# Side-chain substitutions in a minibinder for a phage structural protein

Target sequence: MLQKKQEVILKQTLAVNALKGRSRIVLGNEGDKFSVVAPHENLAGYYYMRGTNPECPPMSVLHFTEVVA

Starting binder sequence: SKKKEIEKILKKLQKNYLKGENPKEVIKELKKELKEKFGVKDIDFGEDEEDSPNTISFSQYFLFFLDAGKTPIEEKEKKEFMKILIELLLLLIQ

This is the structural model for those sequences.
């Protein structure tokens, strides 16, 4: 289980696909550092994460398998 | 503006979710609002698709936004989820 404020590294670039695949917003790139904020209440293994990459959104939700602790 | 209208829709839907509305119903309400206010038809949010490597569906990201309203995170962080959703929806209705 990941802990609050634990630092983790994103394994692979992750994005949200826009509707019908027309556009894409990158949530973080491979190697980007994130800090654990809180576990997701309903989806086991997912965590709210604060990002550090200024070119990406400062907030994401990541599964623990998407990061290296 | 379209951005402000989308913001109002998202705030309303999150409030409905926090009052106990079923997430499938909230997604249906989003589709209805987009159709009525912006004429967007045949919307597929990826509800029935599994996430692929390196991507997540809009429906999954929208659910994360809904749940952020009851998660002990900072207001700045909650607003960031909304900002991203607004950006995605603006791309849809262009």
């Amino acid at each position: 289980m990941l802990q609050k404020k634990q630092e983790v590294i994103l394994k692979q670039t992750l994005a949200v696909n826009a509707l019908k695949g027309r556009s894409r917003i990158v949530l973080g790139n491979e190697g980007d550092k994130f800090s654990v904020v809180a576990p997701h209440e309903n989806l086991a293994g997912y965590y709210y994460m604060r990002g550090t990459n200024p070119e990406c959104p400062p907030m994401s939700v990541l599964h623990f398998t998407e990061v290296v602790a | 503006s379209k951005k402000k209208e989308i913001e109002k829709i998202l705030k309303k839907l999150q409030k409905n979710y926090l009052k106990g509305e079923n997430p499938k119903e909230v997604i249906k309400e989003l589709k209805k609002e987009l159709k009525e206010k912006f004429g967007v038809k045949d919307i597929d949010f990826g509800e029935d698709e599994e996430d692929s490597p390196n991507t997540i569906s809009f429906s999954q990201y929208f659910l994360f936004f809904l749940d952020a309203g009851k998660t002990p995170i900072e207001e700045k962080e909650k607003k960031e989820f909304m900002k991203i959703l607004i950006e995605l929806l603006l791309l849809l209705i262009q």

The target was a virion structural protein, or possibly one domain of it, from an unclassified Caudoviricetes phage. Its site included a strand and loop from Leu14 to Lys20, a loop from His40 to Leu43, and a surface formed by Tyr46, Tyr48, Arg50 and Pro57 to Val61. The 94-residue binder met this site with its third and fourth helices and neighboring loops.

All structures and outcomes were computed, not measured, with each sequence change judged by how a model rated the predicted interface. Each mutant carried substitutions in the binder and was compared with the parent, the best design up to that point.

## The helical face and the strand-pairing loop

A68G+E87R ranked about level with the parent and was not retained. Binder Gly68 kept the backbone hydrogen bond to target Tyr48 but lost the packing that alanine had provided. Binder Arg87 lay against target Ile25 as the glutamate had, suggesting that this contact depended little on charge.

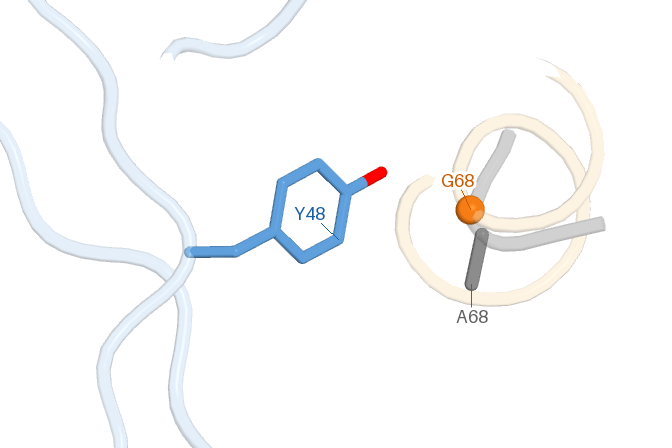
A68G is shown beside target Tyr48, with the old side chain gray, the new one orange and target residues blue, as in all close-ups. The close-ups each come from a single predicted structure, whose polar contacts are dashed; a bond that most other predictions lack is treated as absent in the text.

I56L+E77R was predicted to improve binding and became the parent. Like isoleucine, binder Leu56 formed backbone hydrogen bonds with target Ala15 and Asn17 and touched Val16. Binder Arg77 rested against target Arg50 and Met59, replacing a salt bridge to Arg50 with a pairing of like charges. Binder Ile73 also reached target Tyr48, but the contacts did not clearly explain the gain.

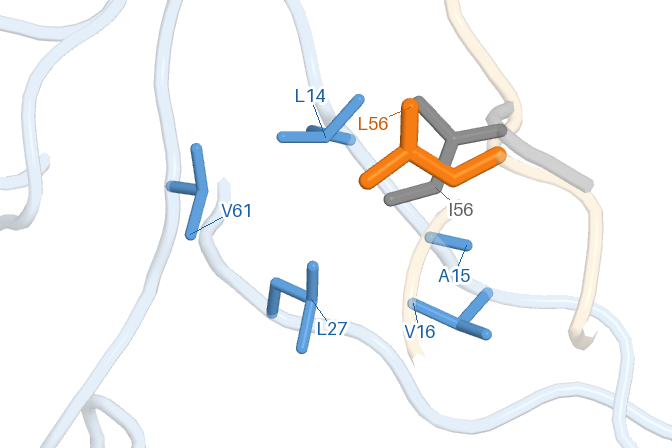
I56L is shown with target Leu14, Ala15, Val16, Leu27 and Val61.

F81Y+E87A ranked far lower, and the model could not place the binder reliably. In the parent, binder Phe81 sat among target Tyr48, Met59 and Val61, while binder Glu87 touched target Ile25. A hydroxyl may have been hard to accommodate in the largely nonpolar space around the ring, although the alanine could also have contributed.

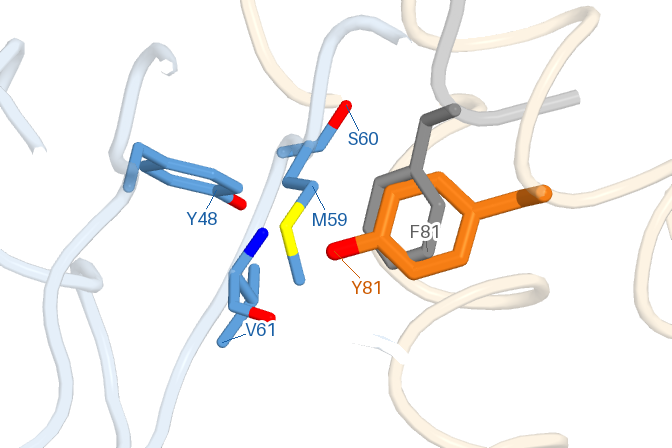
F81Y is shown with target Tyr48, Met59, Ser60 and Val61.

R77E+L88Q was computed to be favorable, and both substitutions were carried forward. Binder Glu77 restored the salt bridge with target Arg50. Binder Gln88 gave up the leucine's contact with target Val16, kept those with Ala18 and Ile25, and both touched Leu19 and hydrogen-bonded to its backbone. Elsewhere, binder Glu49 gained a hydrogen bond to target Asn17, and binder Phe58 reached target Leu19. Either polar substitution could have accounted for the improvement.

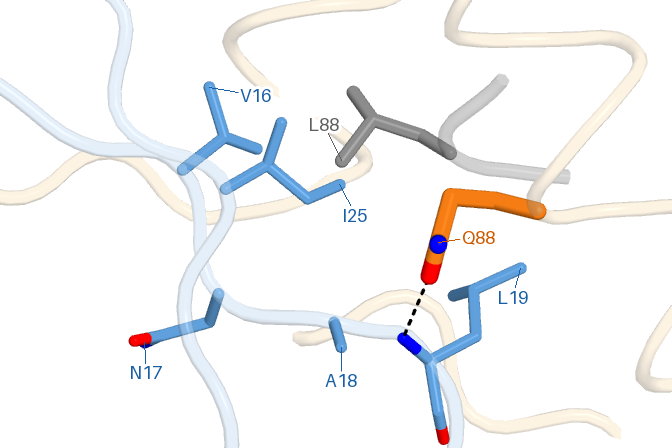
L88Q is shown with target Val16 to Leu19 and Ile25.

## Contacts around target His40 and Leu19

F64H+Q88L was predicted to impair binding severely, so the parent was kept. Binder Phe64 had nestled among target His40, Leu43, Tyr46 and Val61. The smaller, more polar histidine hydrogen-bonded to His40 but no longer reached Leu43 or Tyr46. Binder Leu88, lacking an amide, lost the bond to the backbone of target Leu19. Both losses were plausible causes.

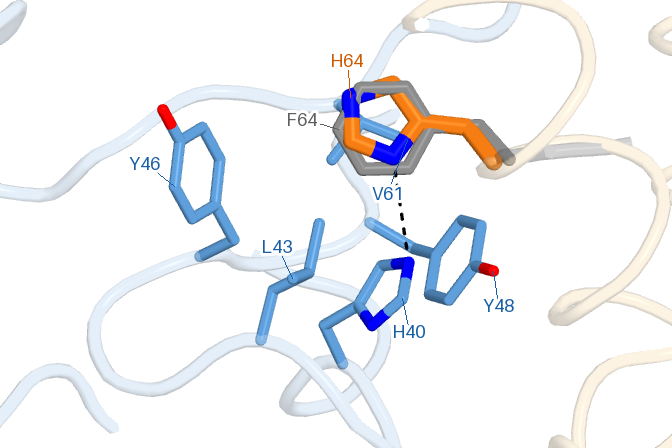
F64H is shown with target His40, Leu43, Tyr46, Tyr48 and Val61.

F58L+I73D proved strongly unfavorable in the computation, which gave no dependable arrangement of the chains. In the parent, binder Phe58 had covered target Leu19, and binder Ile73 had touched target Val37. Leucine offered less surface than the ring, and aspartate put a charge where a nonpolar contact had been, so either may have destabilized the complex.

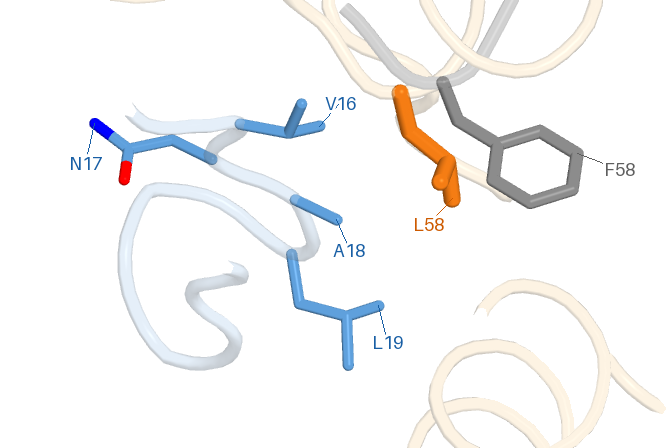
F58L is shown beside target Val16 to Leu19.

Y17I+Q88L ranked well below the parent. Binder Tyr17 had only grazed target Asn42, and isoleucine made no consistent contact. Binder Leu88 stayed against target Ala18 and Ile25 but again lost the hydrogen bond to Leu19. This recurrence suggested that the glutamine mattered, although replacing the tyrosine might also have disturbed the binder's fold.

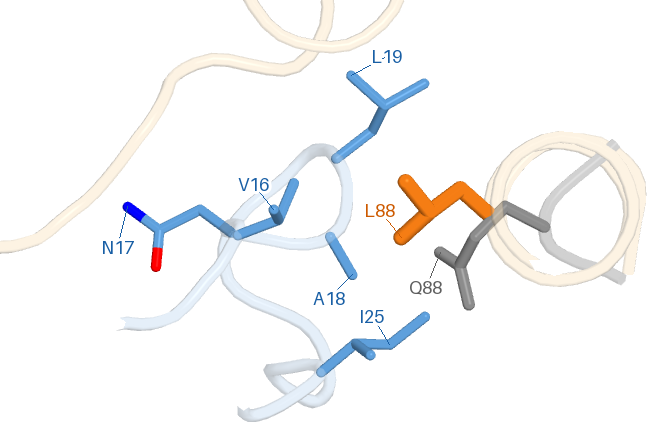
Q88L is shown with target Val16 to Leu19 and Ile25.

## The surface around target Tyr48 and Met59

A68L+E80D was predicted to improve binding substantially and became the new parent. Binder Leu68 kept the backbone hydrogen bond to target Tyr48 and offered its ring a larger nonpolar side chain. Binder Glu80 had touched only target Pro58, whereas the shorter aspartate also met Met59 and formed a salt bridge with Arg50. Closer packing and better charge pairing may together have outweighed the new proximity of binder Lys76 to that arginine.

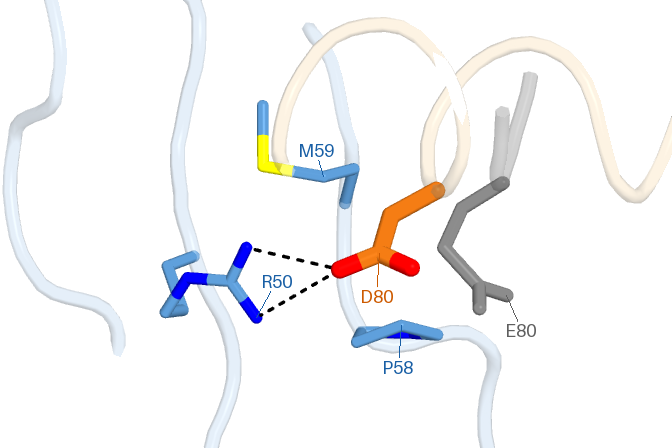
E80D is shown with target Arg50, Pro58 and Met59.

T55V+F81L ranked much lower and was discarded. Binder Val55 settled against target Arg24, which threonine had only brushed. Binder Leu81 retained target Tyr48, Met59 and Ser60 but fell short of Val61. The hydrogen bond from binder Leu68 to target Tyr48 and the salt bridge from binder Asp80 to target Arg50 also disappeared, as though the surrounding interface had loosened.

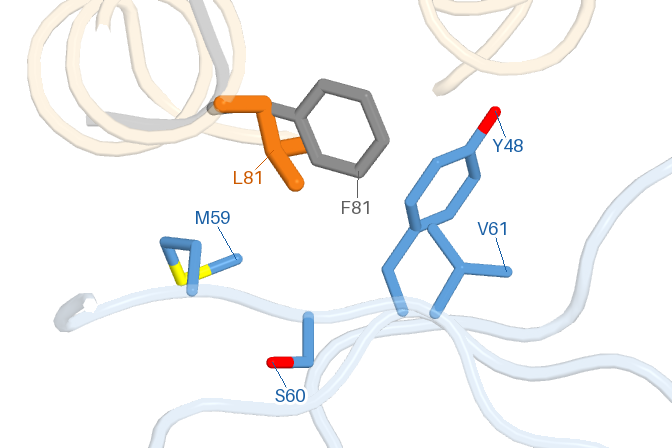
F81L is shown with target Tyr48, Met59, Ser60 and Val61.

F81L+L92V was likewise computed to be highly unfavorable. Binder Val92 preserved the contact with target Leu19. Binder Leu81 again missed target Val61, and binder Leu68 again lost its hydrogen bond to target Tyr48. The same losses alongside a different partner substitution pointed to a need for the reach of phenylalanine at binder position 81.

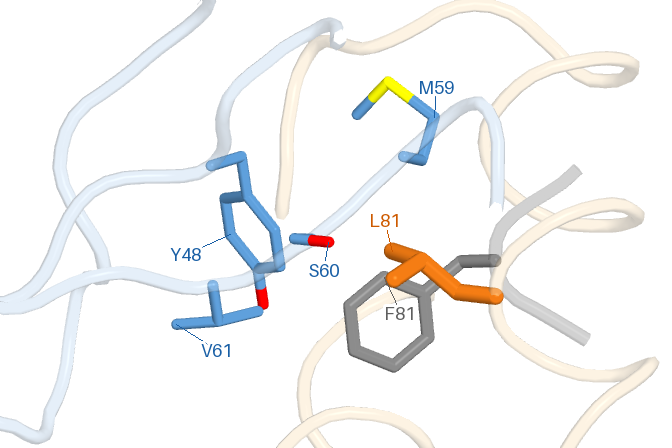
F81L, here from F81L+L92V, is shown amid target Tyr48 and Met59 to Val61.

## Nonpolar contacts across the site

Y61M+L92Y ranked lower, leaving the parent in place. Binder Met61 kept the tyrosine's contact with target Val16 and added target Val61, while binder Tyr92 still lay against target Leu19. However, binder Gln88 no longer packed against target Leu19, and binder Glu49 lost its bond to target Asn17. The bulkier residue at position 92 may have shifted these neighboring contacts.

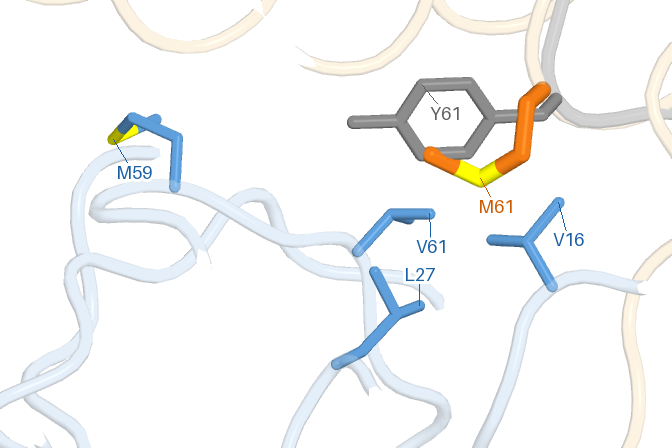
Y61M is shown with target Val16, Leu27, Met59 and Val61.

L68F+F81Y was predicted to impair binding greatly, and no trustworthy complex emerged. Binder Leu68 and Phe81 had both leaned on target Tyr48, so enlarging them together may have overcrowded it. The result resembled that of the earlier mutant with binder Tyr81, without isolating that residue's effect.

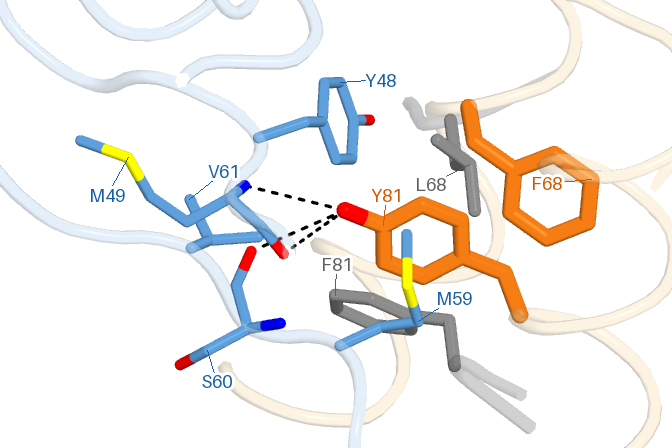
L68F+F81Y is shown with target Tyr48, Met49 and Met59 to Val61.

L56T+L92F fell far below the parent in rank. Binder Thr56 kept the backbone pairing with target Ala15 and Asn17 and the contact with Val16, and binder Phe92 still touched target Leu19. Binder Phe58, however, lost target Leu19, and binder Glu49 lost target Asn17. The smaller, polar threonine or the larger ring may have fitted less well, but the contacts explained the size of the drop poorly.

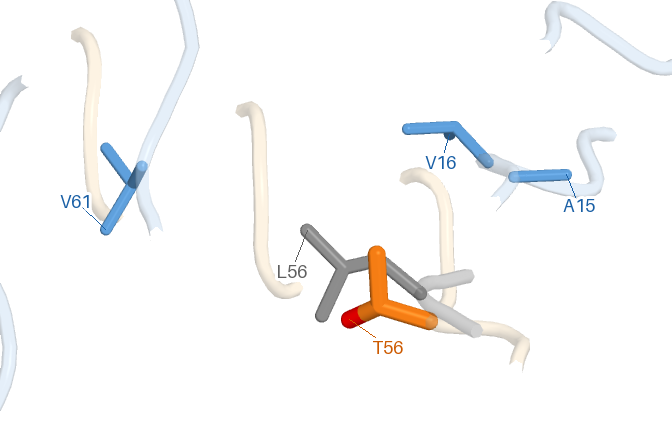
L56T is shown with target Ala15, Val16 and Val61.

F64Q+L68F was computed to be very unfavorable. Binder Gln64 kept only target Val61, losing His40, Leu43, Tyr46 and the backbone hydrogen bond to Tyr48. Binder Phe68 spread across target Tyr48 and Met59 but also lost its bond to Tyr48. The added ring apparently could not compensate for the one removed a helical turn away.

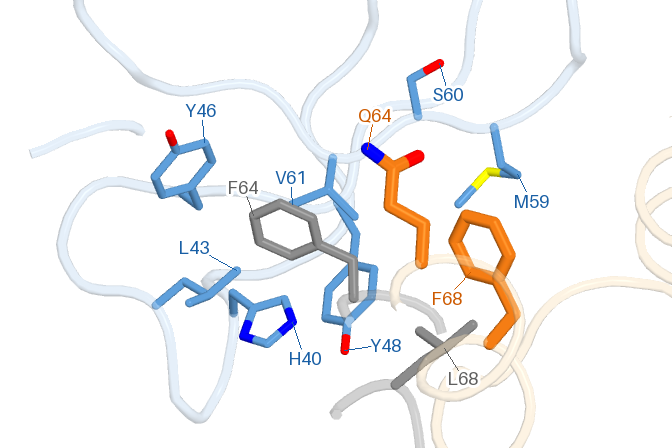
F64Q+L68F is shown with target His40, Leu43, Tyr46, Tyr48 and Met59 to Val61.

F58Y+F64A ranked lower, and the binder shifted on the target. Binder Ala64 kept just the backbone hydrogen bond to target Tyr48, while binder Tyr58 moved from target Leu19 to Val16 and Ile25. Binder Asp42 and Asp44 formed new backbone pairings with target Lys20 and Ala18, respectively. This rearrangement may explain why the decline was milder than in the mutants with histidine or glutamine at position 64.

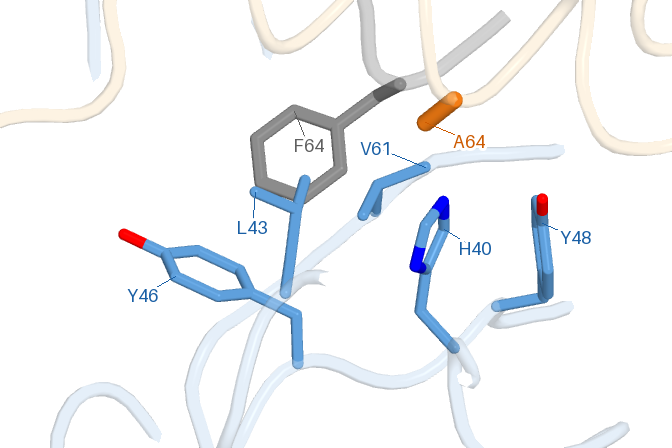
F64A is shown with target His40, Leu43, Tyr46, Tyr48 and Val61.

## The His40 loop and the strand edge

D67R+L89V was predicted to impair binding sharply, leaving the binder's placement uncertain. Binder Asp67 had rested against target His40 and hydrogen-bonded to it, a role for which a long, positive side chain was probably ill suited. Binder Leu89 had scarcely reached target Leu19, though a β-branched valine could have weakened its helix.

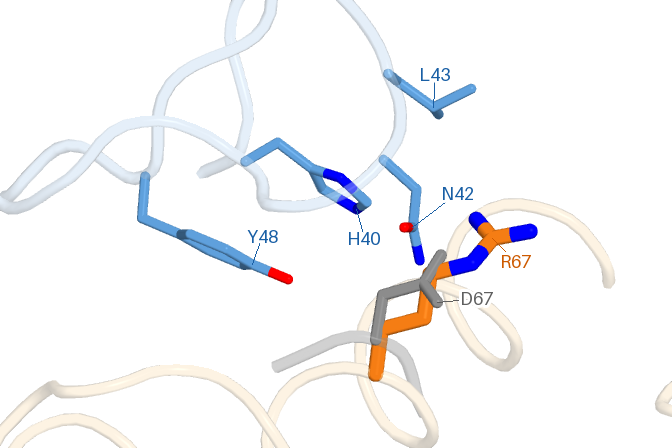
D67R is shown with target His40, Asn42, Leu43 and Tyr48.

D67Y+L91F was computed to be unfavorable. Binder Tyr67 lay against target His40 and Asn42 without the aspartate's hydrogen bond. Binder Phe91 met target Arg22, whereas the leucine had just skimmed Lys20. The additional aromatic surface did not appear to make up for the lost polar interaction.

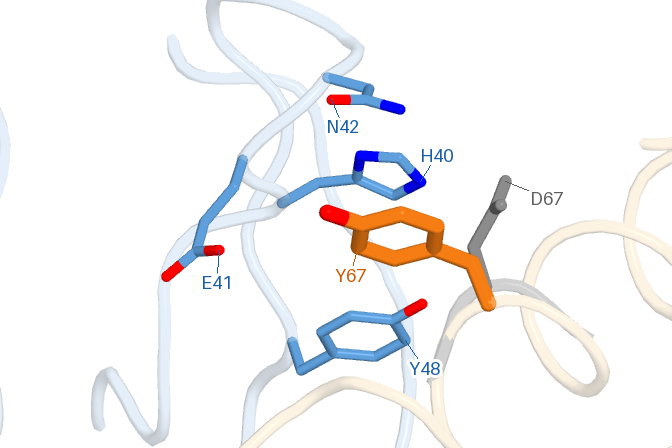
D67Y is shown with target His40, Glu41, Asn42 and Tyr48.

L56E+D67F ranked far lower. Binder Glu56 kept the backbone pairing but left target Val16, touching Leu14 and hydrogen-bonding to Ser60 instead. Binder Phe67 covered target His40, Glu41 and Asn42 with no hydrogen bond, and binder Phe64 lost target His40. A charge had replaced a nonpolar contact and a ring had replaced a polar one, and either mismatch could have been costly.

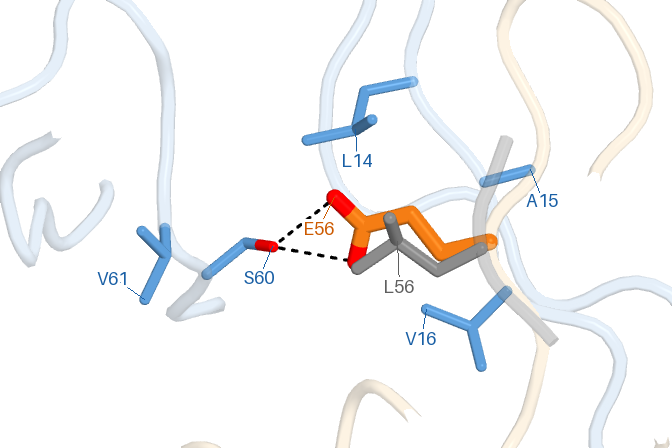
L56E is shown with target Leu14, Ala15, Val16, Ser60 and Val61.

P53F+F58R was predicted to impair binding markedly and was not kept. Binder Phe53 added target Gln12, Leu14 and Leu62 to the proline's contact with Glu66. Binder Arg58 still touched target Leu19 and hydrogen-bonded to the backbone of Ala18 and Gly21. Yet binder Phe45, Glu49 and Asn54 lost contacts with target Leu19, Asn17 and Gln12, respectively, suggesting that the new interactions came at the expense of the binder loop's fit.

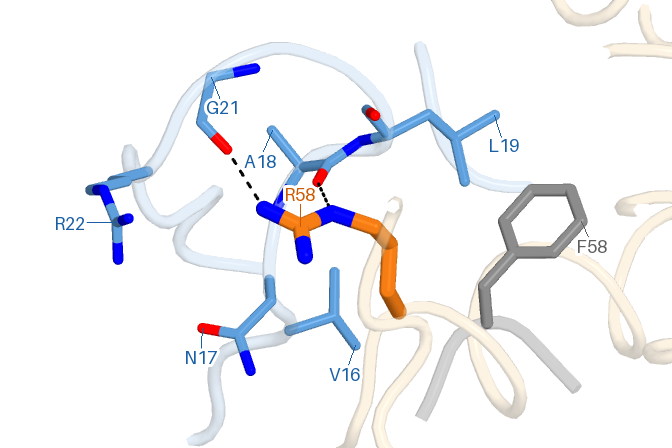
F58R is shown with target Val16 to Leu19, Gly21 and Arg22.

## The resulting design and the preferences of the site

The best design carried I56L+A68L+E80D+L88Q, with position 77 returned to its original glutamate. It ranked far higher than the starting binder, and its interface was predicted with confidence.

Final binder sequence: SKKKEIEKILKKLQKNYLKGENPKEVIKELKKELKEKFGVKDIDFGEDEEDSPNTLSFSQYFLFFLDLGKTPIEEKEKKDFMKILIEQLLLLIQ

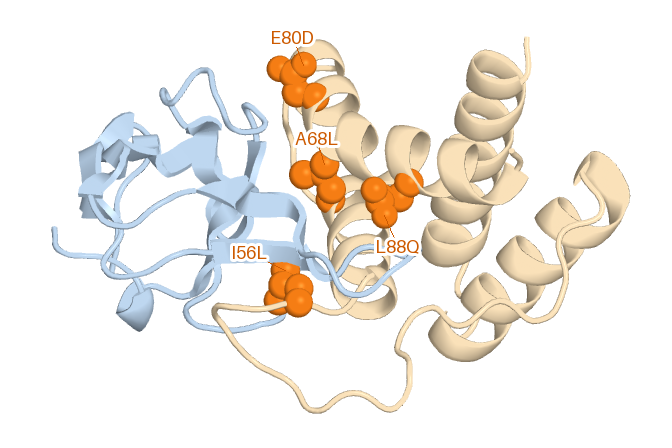
The whole final complex is shown with the target pale blue, the binder pale orange and side chains that differ from the start as orange spheres.

Because substitutions were tested in pairs, the preferences at individual positions remained inferences. The predictions favored phenylalanine at binder position 64, among target His40, Leu43, Tyr46 and Val61, and at position 81, against target Tyr48 and Met59 to Val61. They also favored leucine at binder position 68 beside target Tyr48, and at position 56, where the backbone paired with the target strand and the side chain met Val16. Binder Tyr61 on target Val16, and binder Phe58 and Leu92 on target Leu19, completed the main nonpolar contacts.

Around these, the predictions favored polar groups with specific partners: binder Asp67 for target His40, binder Gln88 for the backbone of target Leu19, and binder Glu77 and Asp80 for target Arg50, although Arg77 had been tolerated in one improved mutant. They disfavored mutants with smaller or more polar residues at binder positions 56, 58, 64 and 81, aromatic rings at 67, 68 and 92, arginine at 67, or aspartate at 73. Added contacts were generally not predicted to help when they displaced the existing packing and hydrogen bonds.